Q: A tryptophan sits in a loop of this site, among hydrophobic residues and not far from several arginines. What protein is it part of, and what is the binder?

A: The target is adenosylmethionine-8-amino-7-oxononanoate aminotransferase from Mycobacteriales, possibly just one domain of it. The design is a 74-residue minibinder. All structures and binding changes here are computed predictions, with nothing measured.

Q: So these are the starting sequences.

Target: MLRQAEVVVGRQIQFGADRRARVRGIEAGLREGLEPARSLPAVADVRVLGAIGVIEMAQPVDVPVATAAAMEHGIWLRPFRNLVYAMPPYICTQEEIGRITSAMVAVARALT

Binder: RSYNSEDRVEVDGRRFLNAVNSPEGIDAFGEALPALDEALEALGEEGREEFVDVFIEQGREAAEAYLRRELAAR

Computed backbone of the complex, before any changes:
């Protein structure tokens, strides 16, 4: 029995119950990690629902600036209108969620 | 479905963690709101994508209002 084969089967078997636990963990990580953005003057709102986290800027996002800041943190983002948002894969670890939210806050700071 | 090997993006030979992975995000959205799971399934794929867009752009109250309107039309 191969490790990769067990992981795939385990993920499929766990898909329902483990997925919900993972999403709740991601939601908690997003809420915690995005909180610093609320204090930034250029940020209009911060919202989280499940595995979706959003920083809404008061002004349209300067996409090259935002992308460069996120890439400095090893993170790929696609800003849109006033929005810096993430929909991480549900398999992301807590450490990876922390890296994503740190990048998003850094983007928000760079856009201020 | 599985995103293990595809949760990264390569740009100019550098690898980045993909923070925007819409297929998994949409599905995980339904699981994060178990009270709405049946309703979100009833929307179909296009309706769930619009629900996500409304949440991202306008917030939770607007997304739930969209959901109620769409289900009432059925």
């Amino acid at each position: 029995m191969l490790r990769q084969a067990e992981v795939v089967v385990g993920r499929q078997i766990q898909f329902g119950a483990d997925r919900r636990a993972r999403v709740r963990g991601i939601e908690a990580g997003l809420r915690e990690g995005l909180e610093p953005a609320r204090s930034l003057p250029a940020v209009a709102d911060v919202r989280v629902l499940g595995a979706i986290g959003v920083i809404e800027m008061a002004q349209p996002v300067d996409v090259p600036v935002a992308t460069a800041a996120a890439m400095e943190h090893g993170i790929w983002l696609r800003p849109f209108r006033n929005l810096v948002y993430a929909m991480p894969p549900y398999i992301c670890t807590q450490e990876e969620i922390g890296r994503i939210t740190s990048a998003m806050v850094a983007v928000a700071r760079a856009l201020t | 479905r599985s995103y293990n090997s595809e949760d990264r993006v390569e740009v100019d030979g550098r690898r980045f963690l993909n923070a925007v992975n819409s297929p998994e995000g949409i599905d995980a959205f339904g699981e994060a709101l178990p009270a709405l799971d049946e309703a979100l399934e009833a929307l179909g794929e296009e309706g769930r994508e619009e629900f996500v867009d409304v949440f991202i752009e306008q917030g939770r109250e607007a997304a739930e209002a969209y959901l109620r309107r769409e289900l009432a039309a059925r």

Does the binder variant with V9A and D37Q enhance binding?

A: No, predicted binding falls sharply, and no reliable pose emerges. In the starting design, V9 on the binder's first strand rests against the target's W76, while D37 in its second helix has no stable partner. A smaller side chain against the tryptophan is the likelier problem, though the substitutions are not separated here. Neither is kept.

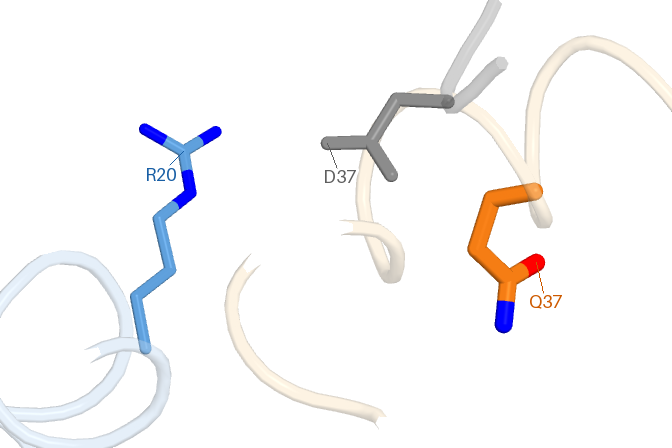
D37Q near the target's R20, with the variant overlaid on the earlier pose; in close-ups, old side chains are gray, new ones orange and target residues blue. Only one of the repeated predictions is pictured each time, with dashes for its possible hydrogen bonds; some don't hold up in repeat predictions, and the text doesn't count them.

Q: Do E31Q and E57D render the binder less effective?

A: Yes, less effective in the prediction. E31, in the binder's first helix, forms a salt bridge with the target's R20; neutral glutamine loses it and lies against the target's V23 instead. In the third helix, D57 preserves the backbone hydrogen bond to the target's R47 and the salt bridge with its R81. The missing charge at 31 is a plausible cause. The starting design stays.

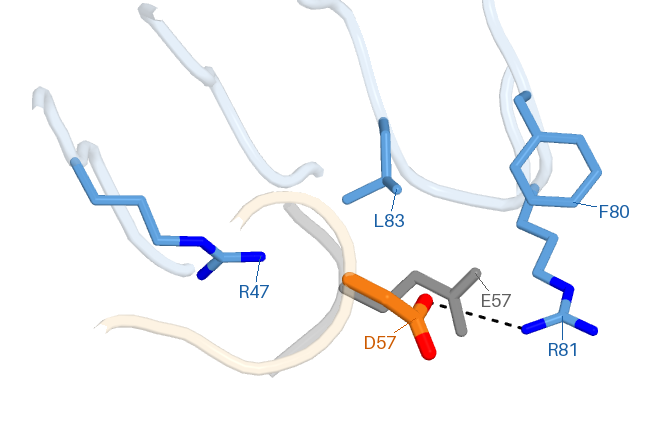
E57D beside the target's R47, F80, R81 and L83.

Q: Does the variant with N18Y and F55M retain less affinity than the starting design?

A: Yes, far less is predicted, and its placement is uncertain. The binder's loop residue N18 only grazes the target's W76 and P89. F55, in the third helix, lies against the target's R47, V48, L49 and I52. Flexible methionine may replace that flat ring poorly, or tyrosine may crowd the loop. Both are dropped.

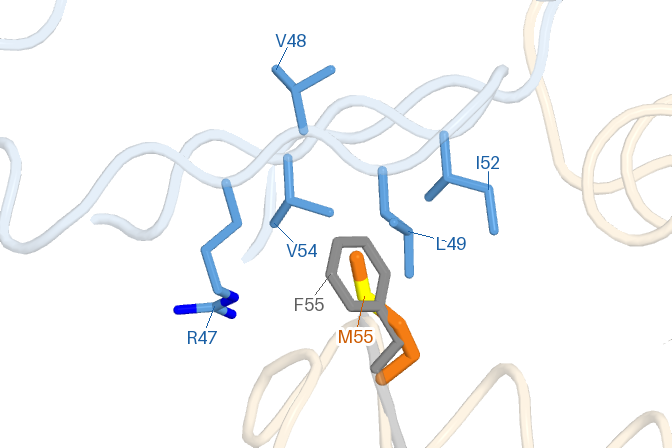
F55M among the target's R47, V48, L49, I52 and V54.

Q: How's binding affected by E31D with D37Q?

A: It isn't, really, according to the model. Aspartate 31 still touches the target's R20 but moves its salt bridge to R19, and the binder's Q37 gains a hydrogen bond to R20. These neighbouring arginines seem able to accommodate a shorter acid. Since D37Q is tolerated here, V9A looks more responsible for the first variant's loss. The starting design remains the reference.

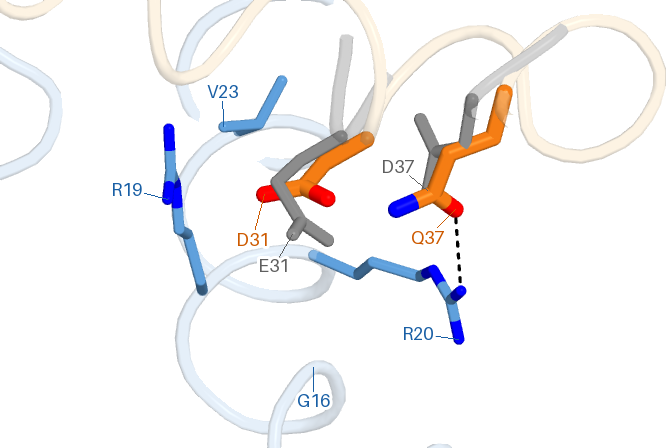
E31D and D37Q near the target's G16, R19, R20 and V23.

Q: How do E57D and G59I alter the way the binder recognises the target?

A: Predicted recognition worsens greatly, with no dependable pose. The binder's G59, in the loop after the third helix, just brushes the target's R47. E57D has already appeared with its contacts intact, so suspicion falls on isoleucine, whose branched side chain may not fit a turn that glycine allows. Neither carries forward.

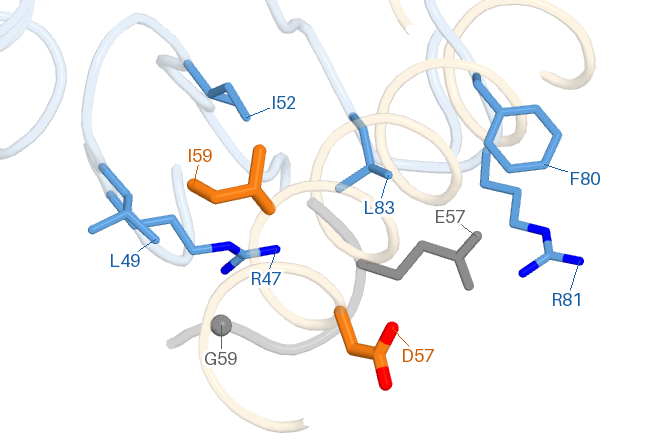
E57D and G59I, overlaid on the earlier pose, with the target's R47, L49, I52, F80, R81 and L83.

Q: Does the variant with V20A and F29I enhance binding?

A: Yes, predicted binding improves greatly. The binder's loop residue V20 touches the target's L77 and Y85, whereas alanine touches L77 and R78. In the first helix, F29 lies against the target's L49 and I52, but isoleucine hardly reaches I52.

The loop's contacts also shift. The binder's N21 gains a hydrogen bond to the target's Y85, and the backbone bond to the target's M87 passes from N21 to S22. Less bulk may let the loop settle better, though neither substitution can take sole credit. This becomes the best design so far.

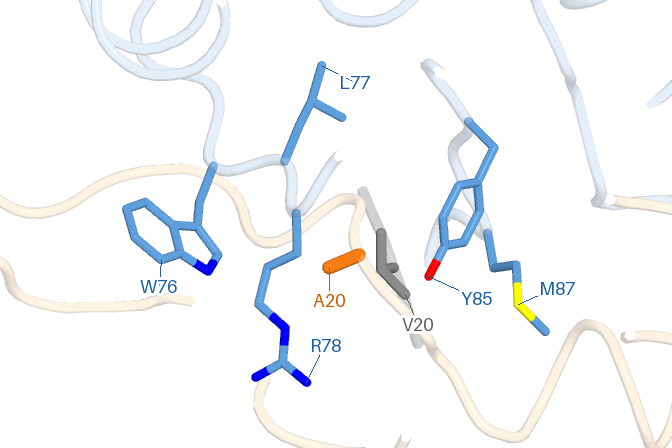
V20A beside the target's W76, L77, R78, Y85 and M87.

Q: Do N18F and R60Y render that design less effective?

A: Yes, the model finds it less effective. The binder's F18 makes fuller contact than asparagine, against the target's W76 and R78, but neighbouring A20 loses its contact with R78. In the fourth helix, R60 only skims the target's L49, and tyrosine finds no lasting partner. The ring at 18 may gain contact at the loop's expense. Both are discarded.

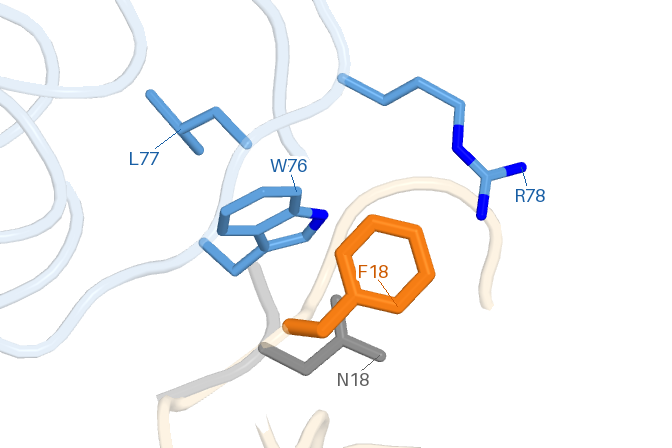
N18F beside the target's W76, L77 and R78.

Q: Does the variant with A19L and I56K retain less affinity than the best design so far?

A: Yes, much less is expected, and the pose cannot be trusted. The binder's loop residue A19 makes backbone hydrogen bonds to the target's W76 and M87 and touches I100, so leucine may lack room. I56, in the third helix, nestles against the target's I52, V54 and Y85, a hydrophobic patch ill suited to lysine's charge. Either could explain the loss, and neither stays.

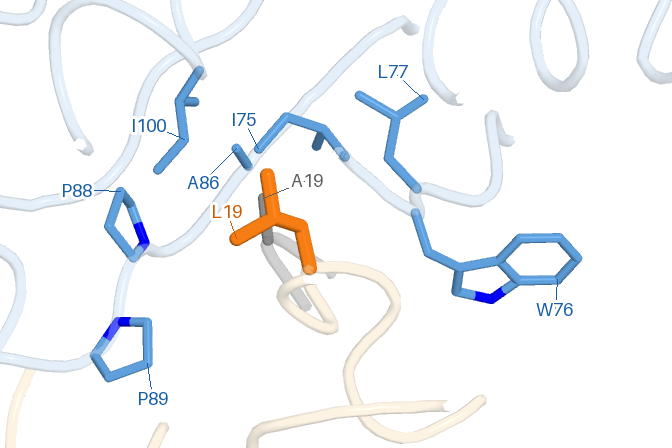
A19L among the target's I75, W76, L77, A86, P88, P89 and I100.

Q: How's binding affected by N21P with E57R?

A: Positively, in the prediction. Proline gives up the binder's N21 hydrogen bond to the target's Y85 but lies against R78, Y85 and M87, and may stiffen the loop. The binder's R57 keeps the backbone bond to the target's R47 while losing the R81 salt bridge and L83 contact, so that bridge appears dispensable. The binder's Y3 also moves from the target's M87 to I13 and F15. Both substitutions join the best design so far, their separate contributions unknown.

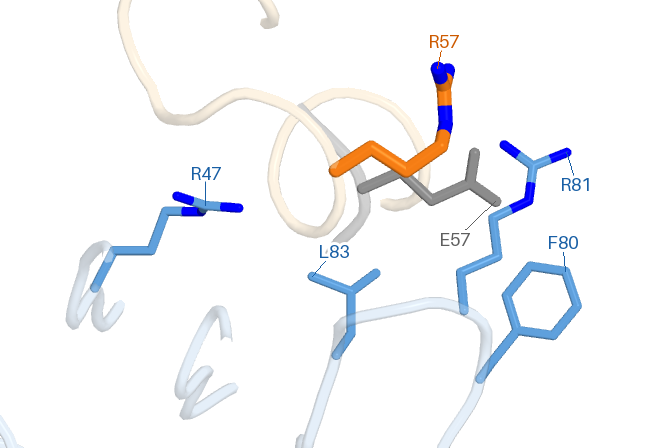
E57R beside the target's R47, F80, R81 and L83.

Q: How do P21E and I29W alter recognition?

A: Modelled recognition worsens greatly, and the binder shifts position. Glutamate 21 scarcely touches the target's R78 and M87, giving up proline's close fit, while tryptophan 29 only grazes the target's L49 and G50. The binder's E31 gains a salt bridge with the target's R24, but Y3 and D7 lose contacts. A looser loop and extra helix bulk could both contribute. Neither is adopted.

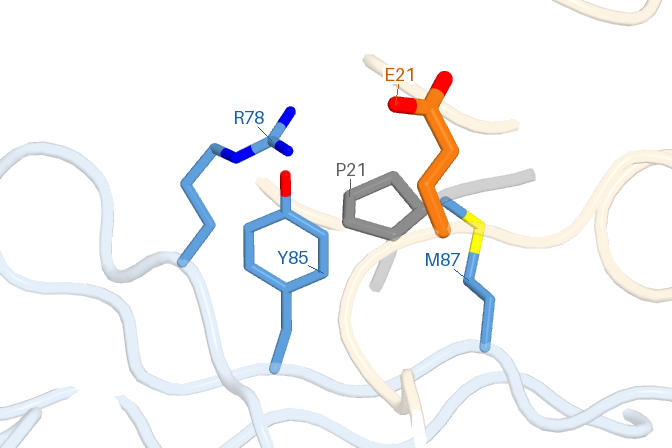
P21E beside the target's R78, Y85 and M87.

Q: Does the variant with E31D and F55Y enhance binding?

A: No, predicted binding is reduced. Aspartate 31 keeps the salt bridges that glutamate now makes with the target's R19 and R20. Tyrosine 55 hydrogen-bonds to the target's backbone at V48 and L49 but no longer packs against V48, and the binder's A20 loses its backbone bond to the target's W76. Given the earlier tolerance of E31D, the added hydroxyl seems the likelier cost. The best design so far stands.

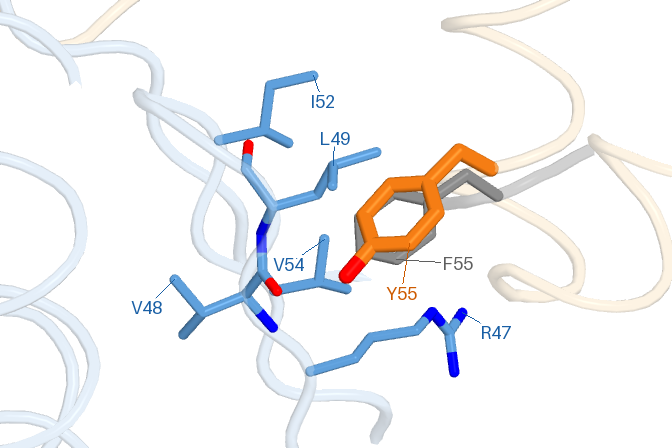
F55Y among the target's R47, V48, L49, I52 and V54.

Q: Do F16Y and V52M render the binder less effective?

A: Yes, far less effective as modelled. On the binder's second strand, tyrosine 16 meets the same target residues as phenylalanine: M71, G74, I75 and W76. In the third helix, methionine 52 keeps valine's contact with the target's I52 and adds M87. The binder's Y3 and E24 lose interactions, but the local contacts don't explain so large a drop. Both are left behind.

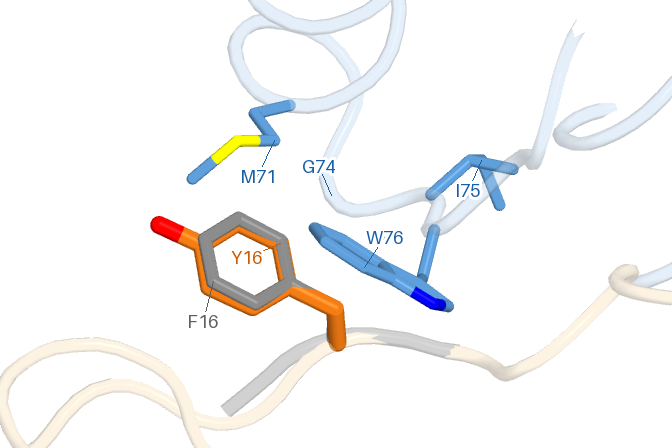
F16Y against the target's M71, G74, I75 and W76.

Q: Does the variant with A20V and F55L retain less affinity?

A: Yes, it is predicted to retain far less. Restoring valine at binder position 20 trades the backbone bond to the target's W76 and the R78 contact for contact with L77. Leucine 55 still reaches the target's L49 and I52 but loses V48 and R47, including the backbone bond. This fits a preference for a small residue at 20 and a ring at 55, without separating them. Neither is retained.

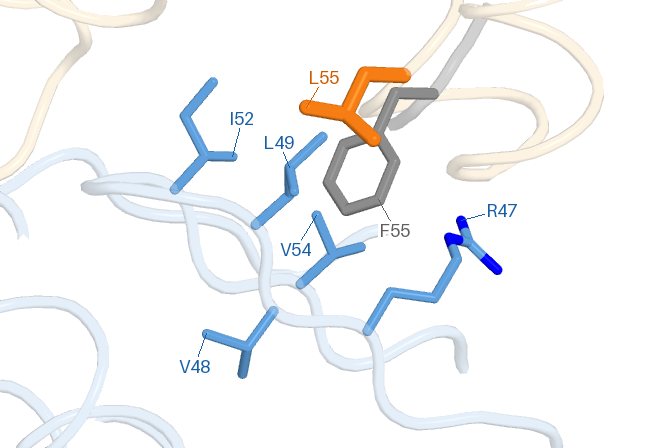
F55L among the target's R47, V48, L49, I52 and V54.

Q: How's binding affected by V9A with D27A?

A: Very negatively, the model suggests. The binder's A9 still touches the target's W76, though with less surface to offer. In the first helix, D27 has a backbone hydrogen bond to the target's R19, while alanine has no stable contact. Both variants containing V9A fare badly, which hints that valine's bulk matters, but D27A may share the blame. The best design so far is unchanged.

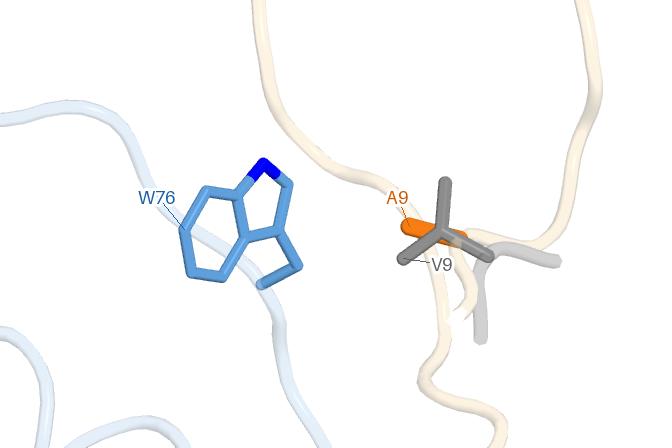
V9A against the target's W76.

Q: How do S22D and I56E alter recognition?

A: Predicted recognition worsens sharply, leaving no credible pose. The binder's loop residue S22 only brushes the target's M87, whereas I56 fills the patch formed by the target's I52, V54 and Y85. Variants with either charge at 56 now fare badly, suggesting a need for a hydrophobic side chain, although each carries a second substitution. Neither is kept.

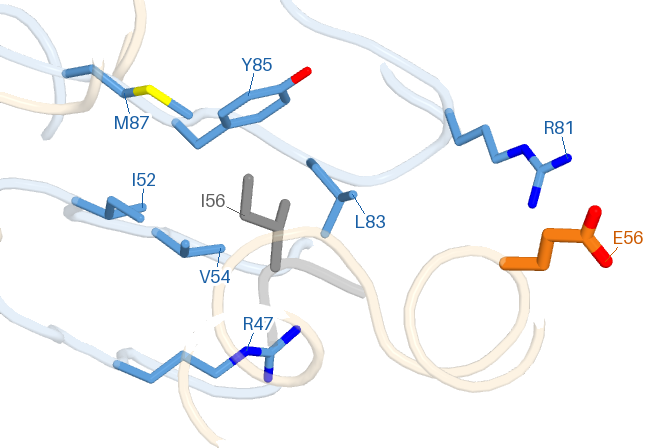
I56E, overlaid on the earlier pose, with the target's R47, I52, V54, R81, L83, Y85 and M87.

Q: Does the variant with R8H and E31A enhance binding?

A: No, computed binding is reduced. R8, on the binder's first strand, forms a salt bridge with the target's E96 despite the like charge of R99 nearby; histidine holds no steady contact. Alanine 31 still touches the target's R20 and V23 but loses the salt bridges to R19 and R20. Losing charge pairing at either position could account for the decline. Both are set aside.

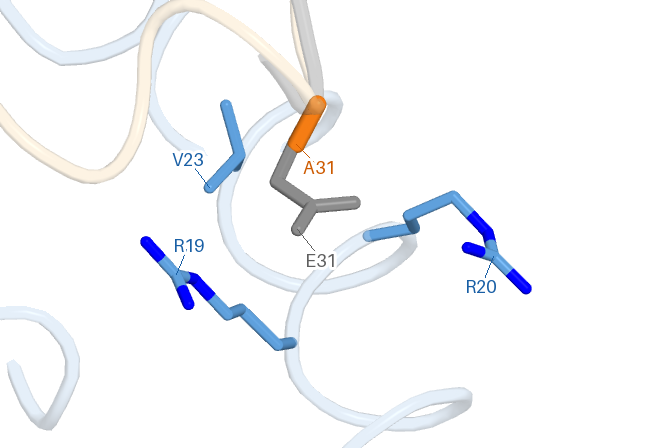
E31A near the target's R19, R20 and V23.

Q: Which design is best overall?

A: The one carrying V20A, N21P, F29I and E57R. It has a confidently modelled interface and is predicted to bind far better than the starting design.

Its sequence is: RSYNSEDRVEVDGRRFLNAAPSPEGIDAIGEALPALDEALEALGEEGREEFVDVFIRQGREAAEAYLRRELAAR

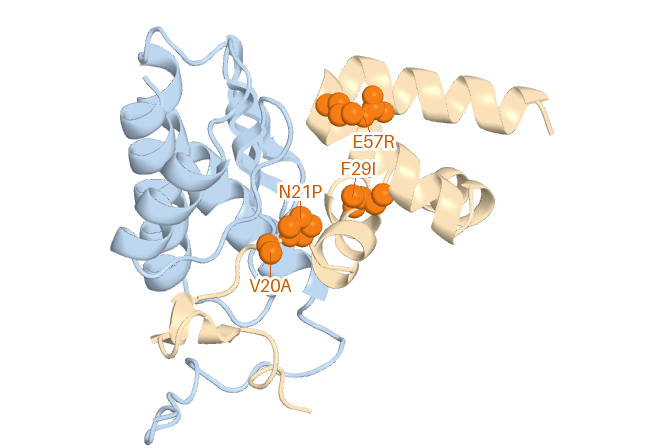
The final complex, with the target pale blue, the binder pale orange and side chains that differ from the start as orange spheres.

Q: What does this target want from a binder?

A: The predictions favor hydrophobic cover around the target's W76, supplied by the binder's V9, V11 and F16, with backbone hydrogen bonds from L17, A19 and A20. They favor a compact loop, with alanines at 19 and 20 and proline at 21.

On the target's patch around L49 and I52, they favor phenylalanine at binder position 55 and hydrophobic isoleucine at 56, both bonded through the backbone to the target's R47. An acid at binder position 31 suits the target's R19 and R20, and arginine at 8 suits its E96.

Since substitutions come in pairs, these preferences remain inferences. The predictions argue against added bulk at binder positions 18 to 20 or 59, a smaller residue at 9, charge at 56, a neutral residue at 31, and replacing either phenylalanine, even with tyrosine.